A nanobody against a PIN domain protein

The target is a PIN domain-containing protein from Actinomycetota: MLILDSGGLSRLSQRTRRAAALIAALRDENLWPPVVPTVVIAESTSGAARTDTNVNRLLKSCDVETIVPETTARRAGYLRARAGAGSAVDALLVAMAEPGGTVLTGDRADLEALAAHAQGVVVEVV

The starting nanobody is: EVQLVESGGGLVQAGGSLRLSCVASGITLNTGQPAWYRQPPGNERDWVATIFRDRTYYADSVKGRFTVSRDNAKNTLYLQMNSLEPEDTATYYCWDNGNRIWGQGTLVTVSS

Predicted starting complex, target first:
């Protein structure tokens, strides 16, 4: 399972050769489509269609996850308490990636602190 | 039919080595995020090692002692386990995140 945080979503949504190459590599590696939780959409969109154009285009090719079970939310709280770092959204992404998933991000610091307490979660910067 | 089959488990003395194999059929392991997990007797299943994008990742408890690798031509994931300790006693499972499937497991027993 490959999960995008808001930084990962933003970077992959750019209309650049670099973003296209990253997406092509993920497809070749059998890691596409990524999962985007709705809380990440809340962080990444404004509701203004012109501002949100690139993110909305990318989301059409992603798996949008609309469900966060209570057990996952409680796991996120545990991870955040242990790490002493990261937002509630960061902790949810790490908990949703368990076991053995990956979070793609623009900034690894908080997610790595959380992942250190998780089961097999990999954090990668794009 | 998609299947993962682990082998290479057995009884070994502390300080010894084992190499586990996981052969995939019906899918390929040439990409994706394959991993090893283990379940100690009476405990939960714990992550051991993962391959992601030509990088390898390890649980702190096995870092420096275990090596995960894959052979794409043989469609096989390996776990080389060195300097084994009694705490490494567990059933070892192969995991494929792409298809979200587990193998049936292979038992490793490390005696003191």
């Amino acid at each position: 399972m490959l999960i995008l945080d808001s930084g990962g979503l933003s970077r992959l949504s750019q209309r650049t050769r670099r973003a296209a190459a990253l997406i092509a590599a993920l497809r070749d590696e059998n890691l596409w489509p990524p999962v985007v939780p709705t809380v990440v959409i809340a962080e990444s969109t404004s509701g203004a269609a012109r501002t949100d154009t690139n993110v909305n285009r990318l989301l059409k090719s992603c798996d949008v996850e609309t469900i966060v079970p209570e057990t996952t939310a409680r796991r996120a709280g545990y991870l955040r308490a242990r790490a002493g770092a990261g937002s509630a959204v960061d902790a949810l992404l790490v908990a949703m990636a368990e076991p053995g998933g990956t979070v793609l991000t623009g900034d690894r610091a908080d997610l790595e602190a959380l992942a250190a307490h998780a089961q097999g979660v990999v954090v990668e910067v794009v | 039919e998609v299947q993962l089959v682990e082998s290479g488990g057995g009884l070994v003395q502390a300080g010894g080595s084992l190499r586990l194999s996981c052969v995939a059929s019906g899918i390929t392991l040439n990409t994706g995020q394959p991993a090893w997990y283990r379940q100690p007797p009476g405990n939960e299943r714990d992550w051991v090692a993962t391959i992601f994008r030509d990088r390898t990742y390890y649980a702190d408890s096995v870092k420096g002692r275990f090596t995960v690798s894959r052979d794409n031509a043989k469609n096989t994931l390996y776990l080389q386990m060195n300097s084994l300790e009694p705490e490494d006693t567990a059933t070892y499972y192969c995991w494929d995140n792409g298809n979200r499937i587990w193998g049936q497991g292979t038992l490793v027993t490390v005696s003191s």

The site on the target comprises a helix bearing Glu29, the adjoining Asn30 and Leu31, the terminal Met1, loops at Pro99 to Gly101 and Gln119 to Gly120, and strands carrying Thr102, Val122 and Glu124. All structures and binding effects described here are computed, not measured.

Numbering is sequential along each chain. Substitutions are always in the nanobody, and each mutant is compared with the parent sequence, the best design up to that point.

Threonine 50 to serine with phenylalanine 52 to tryptophan weakens the modelled interaction. In the parent, Thr50 of CDR2 only grazes target Gly120, while Phe52 lies against target Leu31, Thr102, Val122 and Glu124. The larger ring may fit poorly, but the mutant cannot be placed reliably.

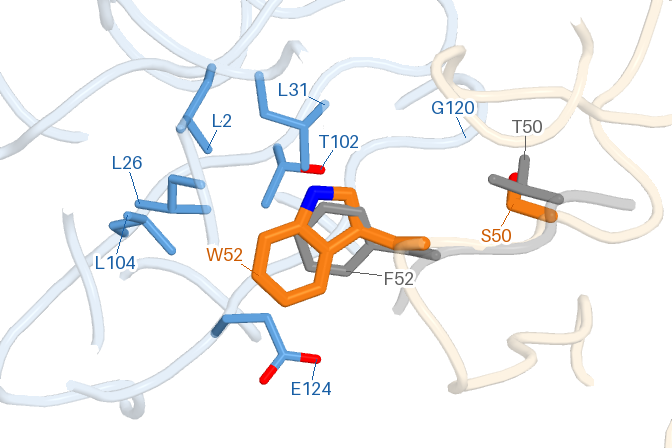
Serine 50 and tryptophan 52 near target Leu31, Thr102 and Gly120, with old side chains gray, new ones orange and target residues blue. Throughout, dashed lines are the polar contacts of just the one model drawn; only those that persist from model to model count as bonds in the text.

With glycine 32 to alanine and arginine 100 to tyrosine, computed binding goes down. Gly32 in CDR1 brushes target Glu29, and Arg100 in CDR3 has no lasting partner. These sparse contacts do not explain the result, and the mutant's position is uncertain.

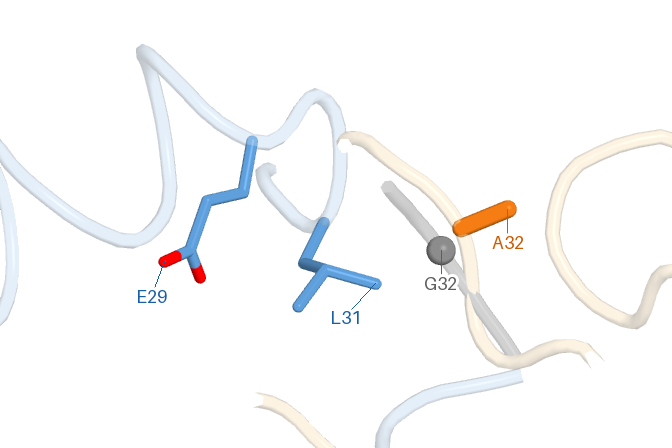
Glycine 32 to alanine, beside target Glu29 and Leu31.

Threonine 50 to tyrosine plus tryptophan 95 to methionine gives a predicted loss. Both original residues lie at the edge of contact, Thr50 by target Gly120 and Trp95 of CDR3 by target Pro99. No dependable complex emerges to show which size change matters.

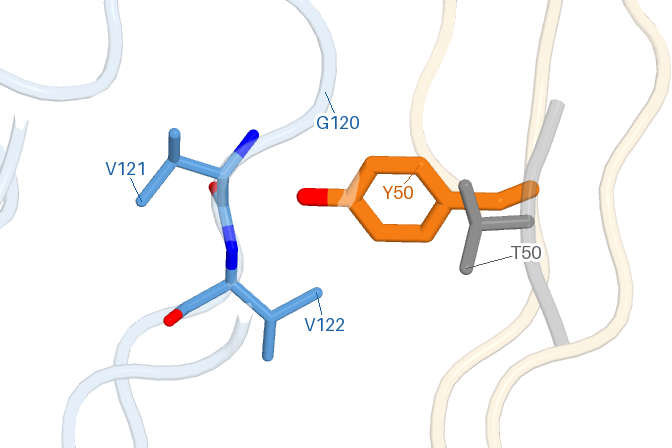
Threonine 50 to tyrosine, near target Gly120 and Val122.

Combining glycine 32 to arginine with asparagine 97 to tyrosine lowers computed binding. Asn97 in CDR3 rests on target Met1 and hydrogen-bonds to its backbone. Tyrosine probably cannot reproduce that short polar reach, though the new arrangement is unresolved.

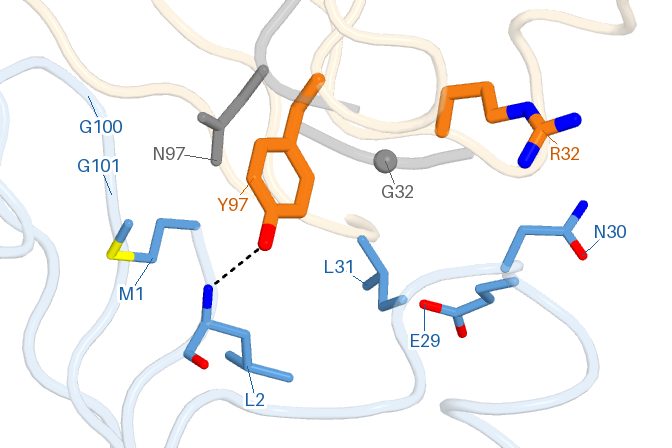
Arginine 32 and tyrosine 97, with target Met1, Glu29 and Gly100.

For glutamine 33 to phenylalanine with phenylalanine 52 to tryptophan, the modelled interaction gets weaker. Gln33 in CDR1 hydrogen-bonds to target Thr102 and the backbone of target Gly100. A phenyl ring can make neither bond, and this mutant also lacks a credible placement.

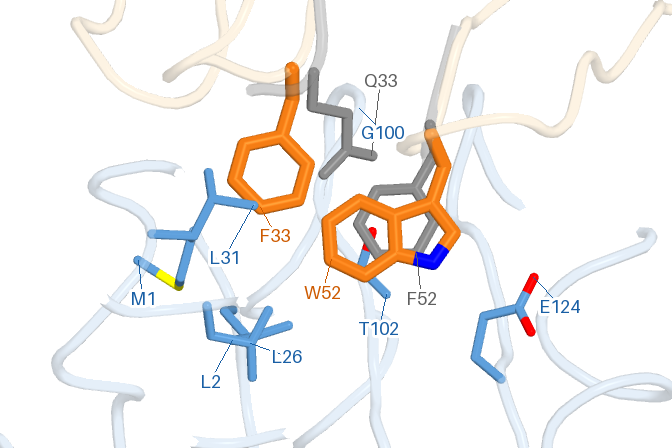
Phenylalanine 33 and tryptophan 52, near target Leu31, Gly100 and Thr102.

Arginine 53 to methionine and tyrosine 57 to asparagine, both in CDR2, bring a predicted loss. Arg53 forms a salt bridge with target Glu29, while Tyr57 covers target Val122 and hydrogen-bonds to Glu124. Removing a charge and a ring plausibly costs both grips, although the resulting geometry is unclear.

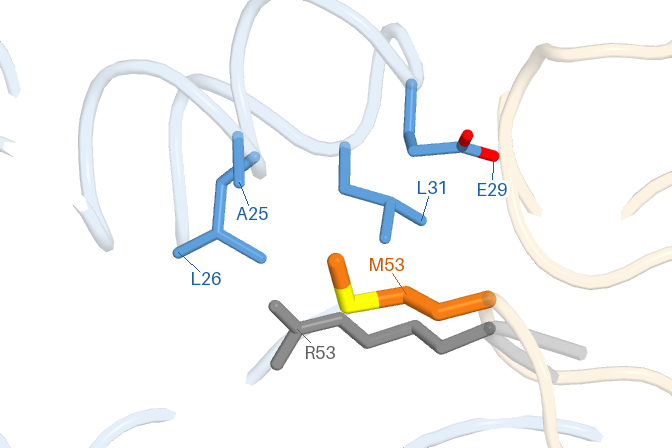
Arginine 53 to methionine, beside target Leu26 and Glu29.

With threonine 31 to serine and asparagine 99 to arginine, computed binding goes up. Thr31 in CDR1 leans on target Glu29 and Asn30; serine keeps the first contact and hydrogen-bonds to Asn30, perhaps because its hydroxyl turns more freely without the methyl group. Position 99 in CDR3 has no steady partner before or after, but may contribute indirectly. Both substitutions enter the parent sequence.

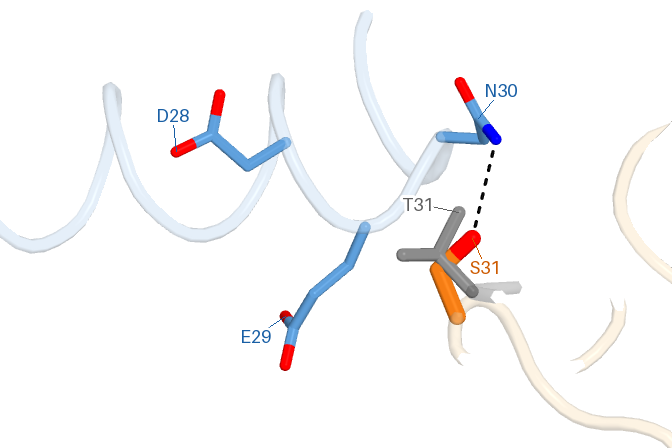
Threonine 31 to serine, next to target Glu29 and Asn30.

Glutamine 33 to tyrosine with threonine 50 to methionine produces a large predicted loss. Gln33 now bonds to the backbone of target Gly101 as well as Gly100 and the residue Thr102, while Thr50 skims target Gly120 and Val122. Two bulkier side chains may crowd this surface, but no trustworthy model shows how.

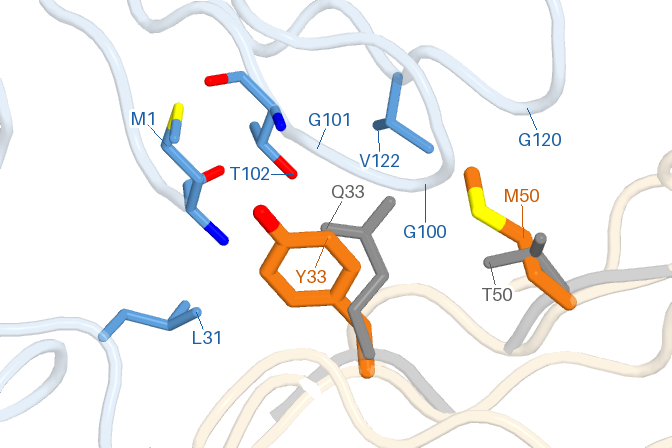
Tyrosine 33 and methionine 50, laid onto the parent's pose near target Gly100, Thr102 and Val122.

Phenylalanine 52 to tyrosine plus arginine 55 to lysine makes the modelled interaction much weaker. Phe52 occupies the patch around target Leu31, and Arg55 of CDR2 pairs with target Glu124. Lysine keeps the charge but lacks arginine's forked end, and tyrosine adds a hydroxyl that needs a partner. Either could matter, and the binding geometry is undetermined.

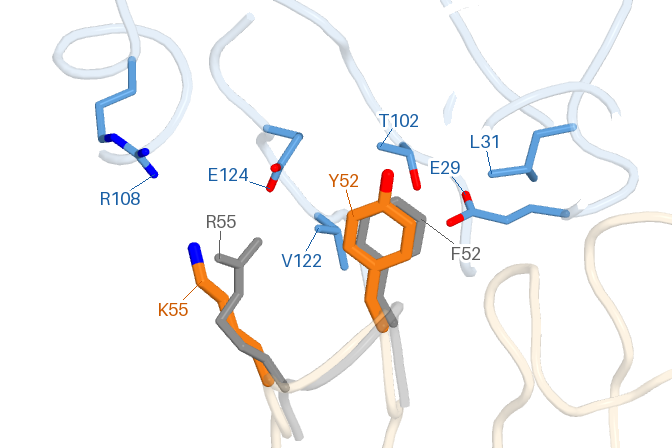
Tyrosine 52 and lysine 55, with target Leu31, Arg108 and Glu124.

Glutamine 33 to leucine with tryptophan 95 to phenylalanine leaves computed binding about level. Leu33 gives up glutamine's hydrogen bonds and nestles against target Met1, Leu31 and Gly101. Phe95 presses on target Pro99, which tryptophan only skirted, and Thr50 settles on target Val122. Nonpolar packing appears to offset the lost bonds. The parent sequence is retained.

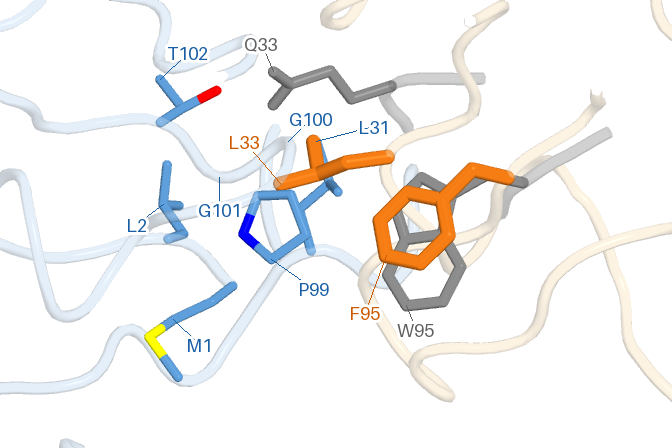
Leucine 33 and phenylalanine 95, among target Met1, Leu31, Pro99 and Gly101.

When glycine 32 to asparagine accompanies tyrosine 57 to phenylalanine, computed binding falls. In this parent, Gly32 makes a main-chain hydrogen bond with target Glu29, and Tyr57 rests on target Val122. Phenylalanine could offer similar packing, so suspicion leans toward position 32, but no firm placement confirms it.

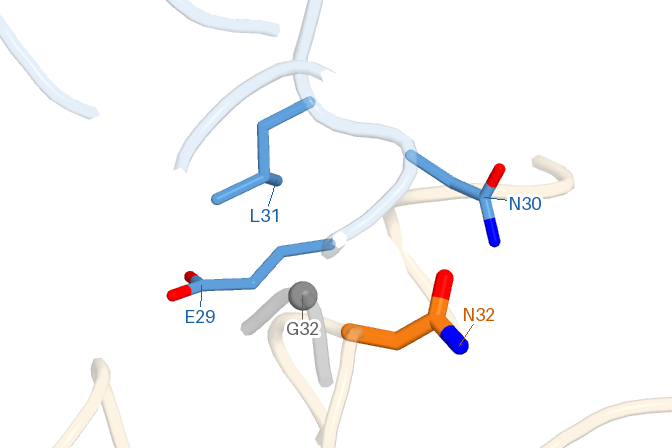
Glycine 32 to asparagine, near target Glu29, Asn30 and Leu31.

Serine 31 to glycine and proline 34 to asparagine, both in CDR1, yield a large predicted gain. Gly31 loses serine's bond to target Asn30 and hardly reaches Glu29, while position 34 has no steady contact in either form. The new contacts arise elsewhere: Gln33 meets target Val122, Tyr37 bonds to the backbone of target Gln119, and Trp95 to that of target Gly100. Packing of Gln33 on target Gly101 and of Phe52 on target Thr102 lapses. A more pliable loop may let the nanobody seat better, though neither substitution can be credited alone. This mutant becomes the parent sequence.

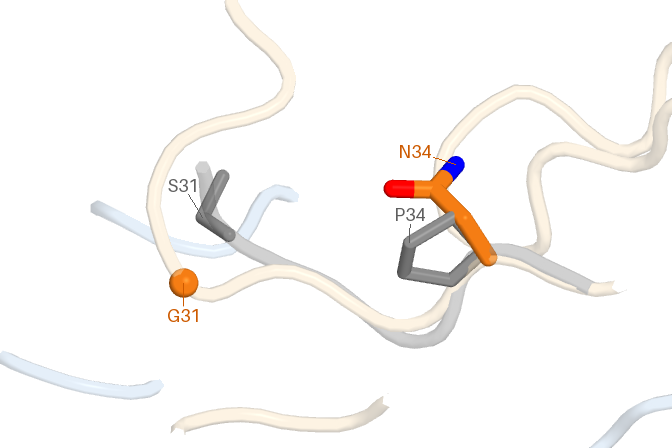
Serine 31 to glycine and proline 34 to asparagine, with the old binder laid onto the new pose and no target residue close enough to draw.

With arginine 53 to histidine and tryptophan 95 to asparagine, computed binding drops steeply. Arg53 now bridges both Glu29 and Glu124 of the target, and Trp95 lies on target Gly100 while bonding to its backbone. Short, mostly neutral histidine is unlikely to span the two acids, and asparagine lacks the broad ring. The mutant finds no convincing position.

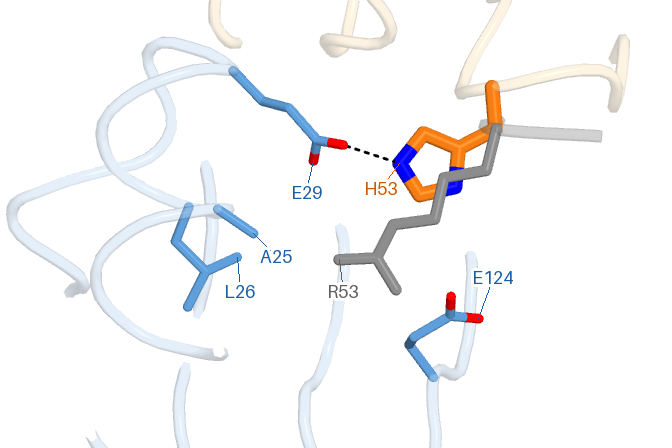
Arginine 53 to histidine, with target Glu29 and Glu124.

Arginine 55 to methionine plus tyrosine 57 to tryptophan greatly weakens the modelled interaction. Methionine cannot replace the salt bridge to target Glu124, and tryptophan enlarges the ring that sat on target Val122. The new contacts cannot be assigned with confidence.

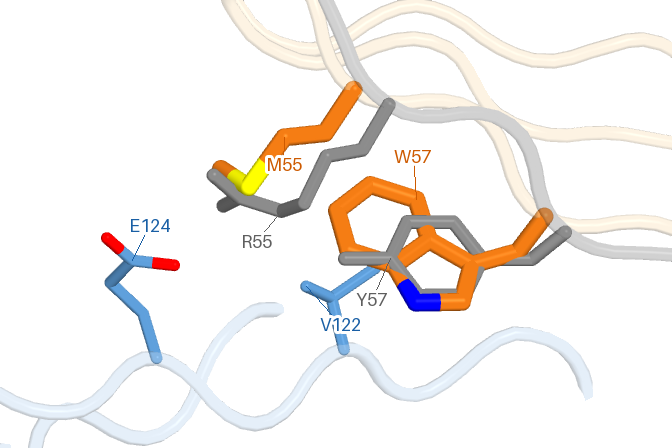
Methionine 55 and tryptophan 57, beside target Val122 and Glu124.

Glycine 32 to proline with asparagine 97 to serine gives a large predicted loss. Pro32 gains contact with target Leu31, and Ser97 keeps asparagine's bonds to the target backbone at Met1 and Gly100 but not its packing there. Gln33 abandons target Gly100, Gly101 and Val122 for the Met1 backbone. Proline may distort CDR1, at a cost not repaid by new packing of Thr50 on target Val122 and Phe52 on target Thr102.

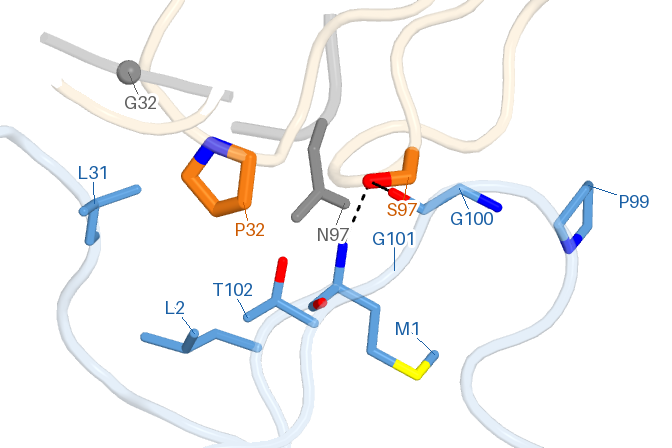
Proline 32 and serine 97, near target Met1, Leu31 and Gly100.

Pairing glycine 32 to asparagine with phenylalanine 52 to tyrosine sends computed binding sharply down. Asn32 makes only glancing contact with target Glu29 and Asn30, and the ring at 52 shifts from target Leu31 to Val122 while staying on Glu124. Gln33 gains a bond to the target Gly120 backbone, but Arg55 approaches target Arg108. That likely repulsion and the uncovered leucine may explain the result.

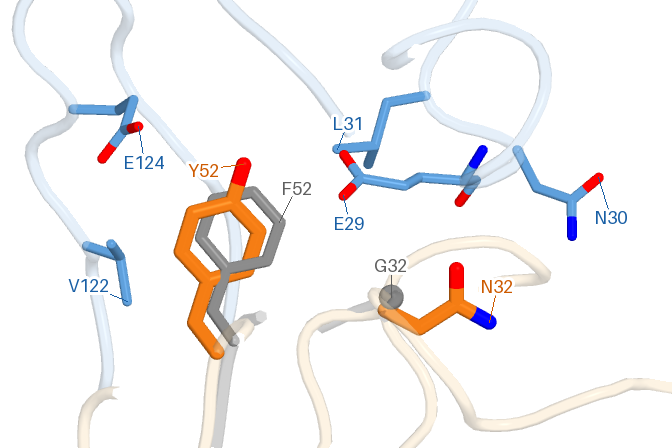
Asparagine 32 and tyrosine 52, with target Glu29, Leu31, Val122 and Glu124.

For glycine 32 to arginine with glycine 98 to serine, the modelled interaction gets far weaker. Gly32 sits lightly against target Glu29, and Gly98 of CDR3 against target Asn30 and Leu31. Side chains here may crowd the target or restrict the loops, but the complex is too uncertain to tell.

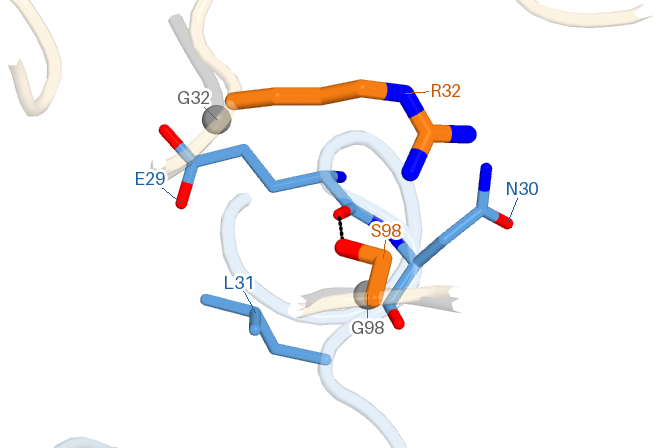
Arginine 32 and serine 98, near target Glu29, Asn30 and Leu31.

Glycine 31 to alanine plus phenylalanine 52 to tryptophan causes a large predicted loss. Ala31, like glycine, scarcely meets target Glu29. Trp52 keeps the contacts with target Leu31 and Glu124, adds Thr102 and Val122, and hydrogen-bonds to Glu29. However, Gln33 loses its hold on target Gly100, Gly101 and Val122, suggesting that a richer local fit can come at a neighbour's expense.

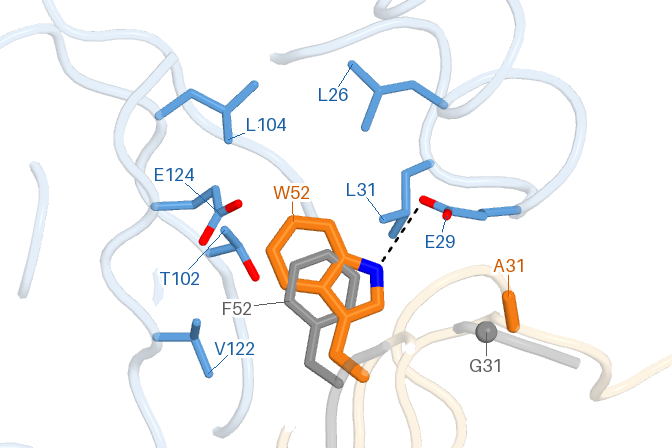
Alanine 31 and tryptophan 52, among target Glu29, Leu31, Thr102 and Val122.

With threonine 50 to lysine and arginine 100 to methionine, computed binding goes down markedly. In the parent, Thr50 lies just within reach of target Gly120 and Val122, and Arg100 rests on target Met1. The mutant docks differently: Lys50 bonds to the target backbone from Met96 to Glu98, and Met100 meets target Arg75 and Tyr78. The original arrangement may have no room for a long, charged residue at 50.

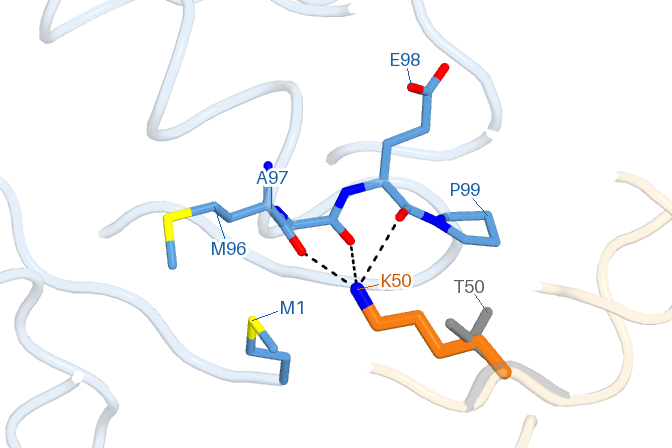
Threonine 50 to lysine, with the old binder laid onto the new pose near target Met96 to Pro99.

The best design overall carries threonine 31 to glycine, proline 34 to asparagine and asparagine 99 to arginine. It shows a large predicted gain over the start, with a confidently modelled interface. Its sequence is: EVQLVESGGGLVQAGGSLRLSCVASGITLNGGQNAWYRQPPGNERDWVATIFRDRTYYADSVKGRFTVSRDNAKNTLYLQMNSLEPEDTATYYCWDNGRRIWGQGTLVTVSS

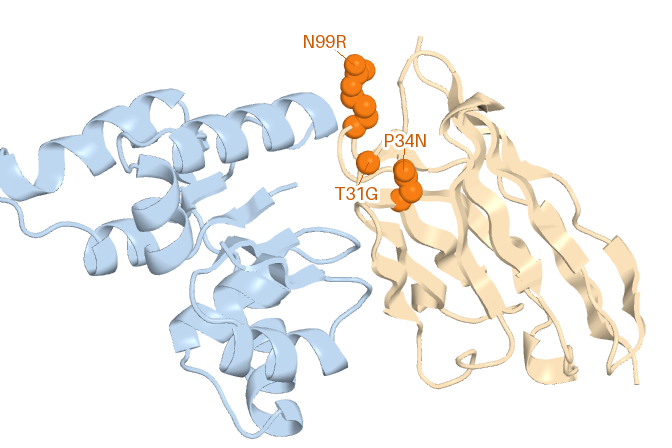
The whole final complex, with the target pale blue, the nanobody pale orange and side chains that differ from the start as orange spheres.

Because substitutions come in pairs, preferences at single positions are inferences. The predictions favor a binder that offers hydrogen bonds to the target's exposed backbone: Gln33, Tyr37, Trp95 and Asn97 around target Gly100, Asn97 at target Met1, and the framework residues Tyr37 and Trp47 at target Gln119. Leucine 33 with phenylalanine 95 is a tolerated nonpolar alternative in an earlier parent. They also favor arginines at 53 and 55 facing target Glu29 and Glu124, phenylalanine at 52 on target Leu31, and tyrosine at 57 on target Val122.

In CDR1, the predictions favor glycine 31 together with asparagine 34, apparently for how they position other residues. They disfavor mutants with a side chain at 32, an aromatic ring at 33, a replacement for Thr50, a larger ring at 52, or the loss of either CDR2 arginine. In these models, added local contacts do not pay when they come with the loss of Gln33's hold on the target's glycine loop.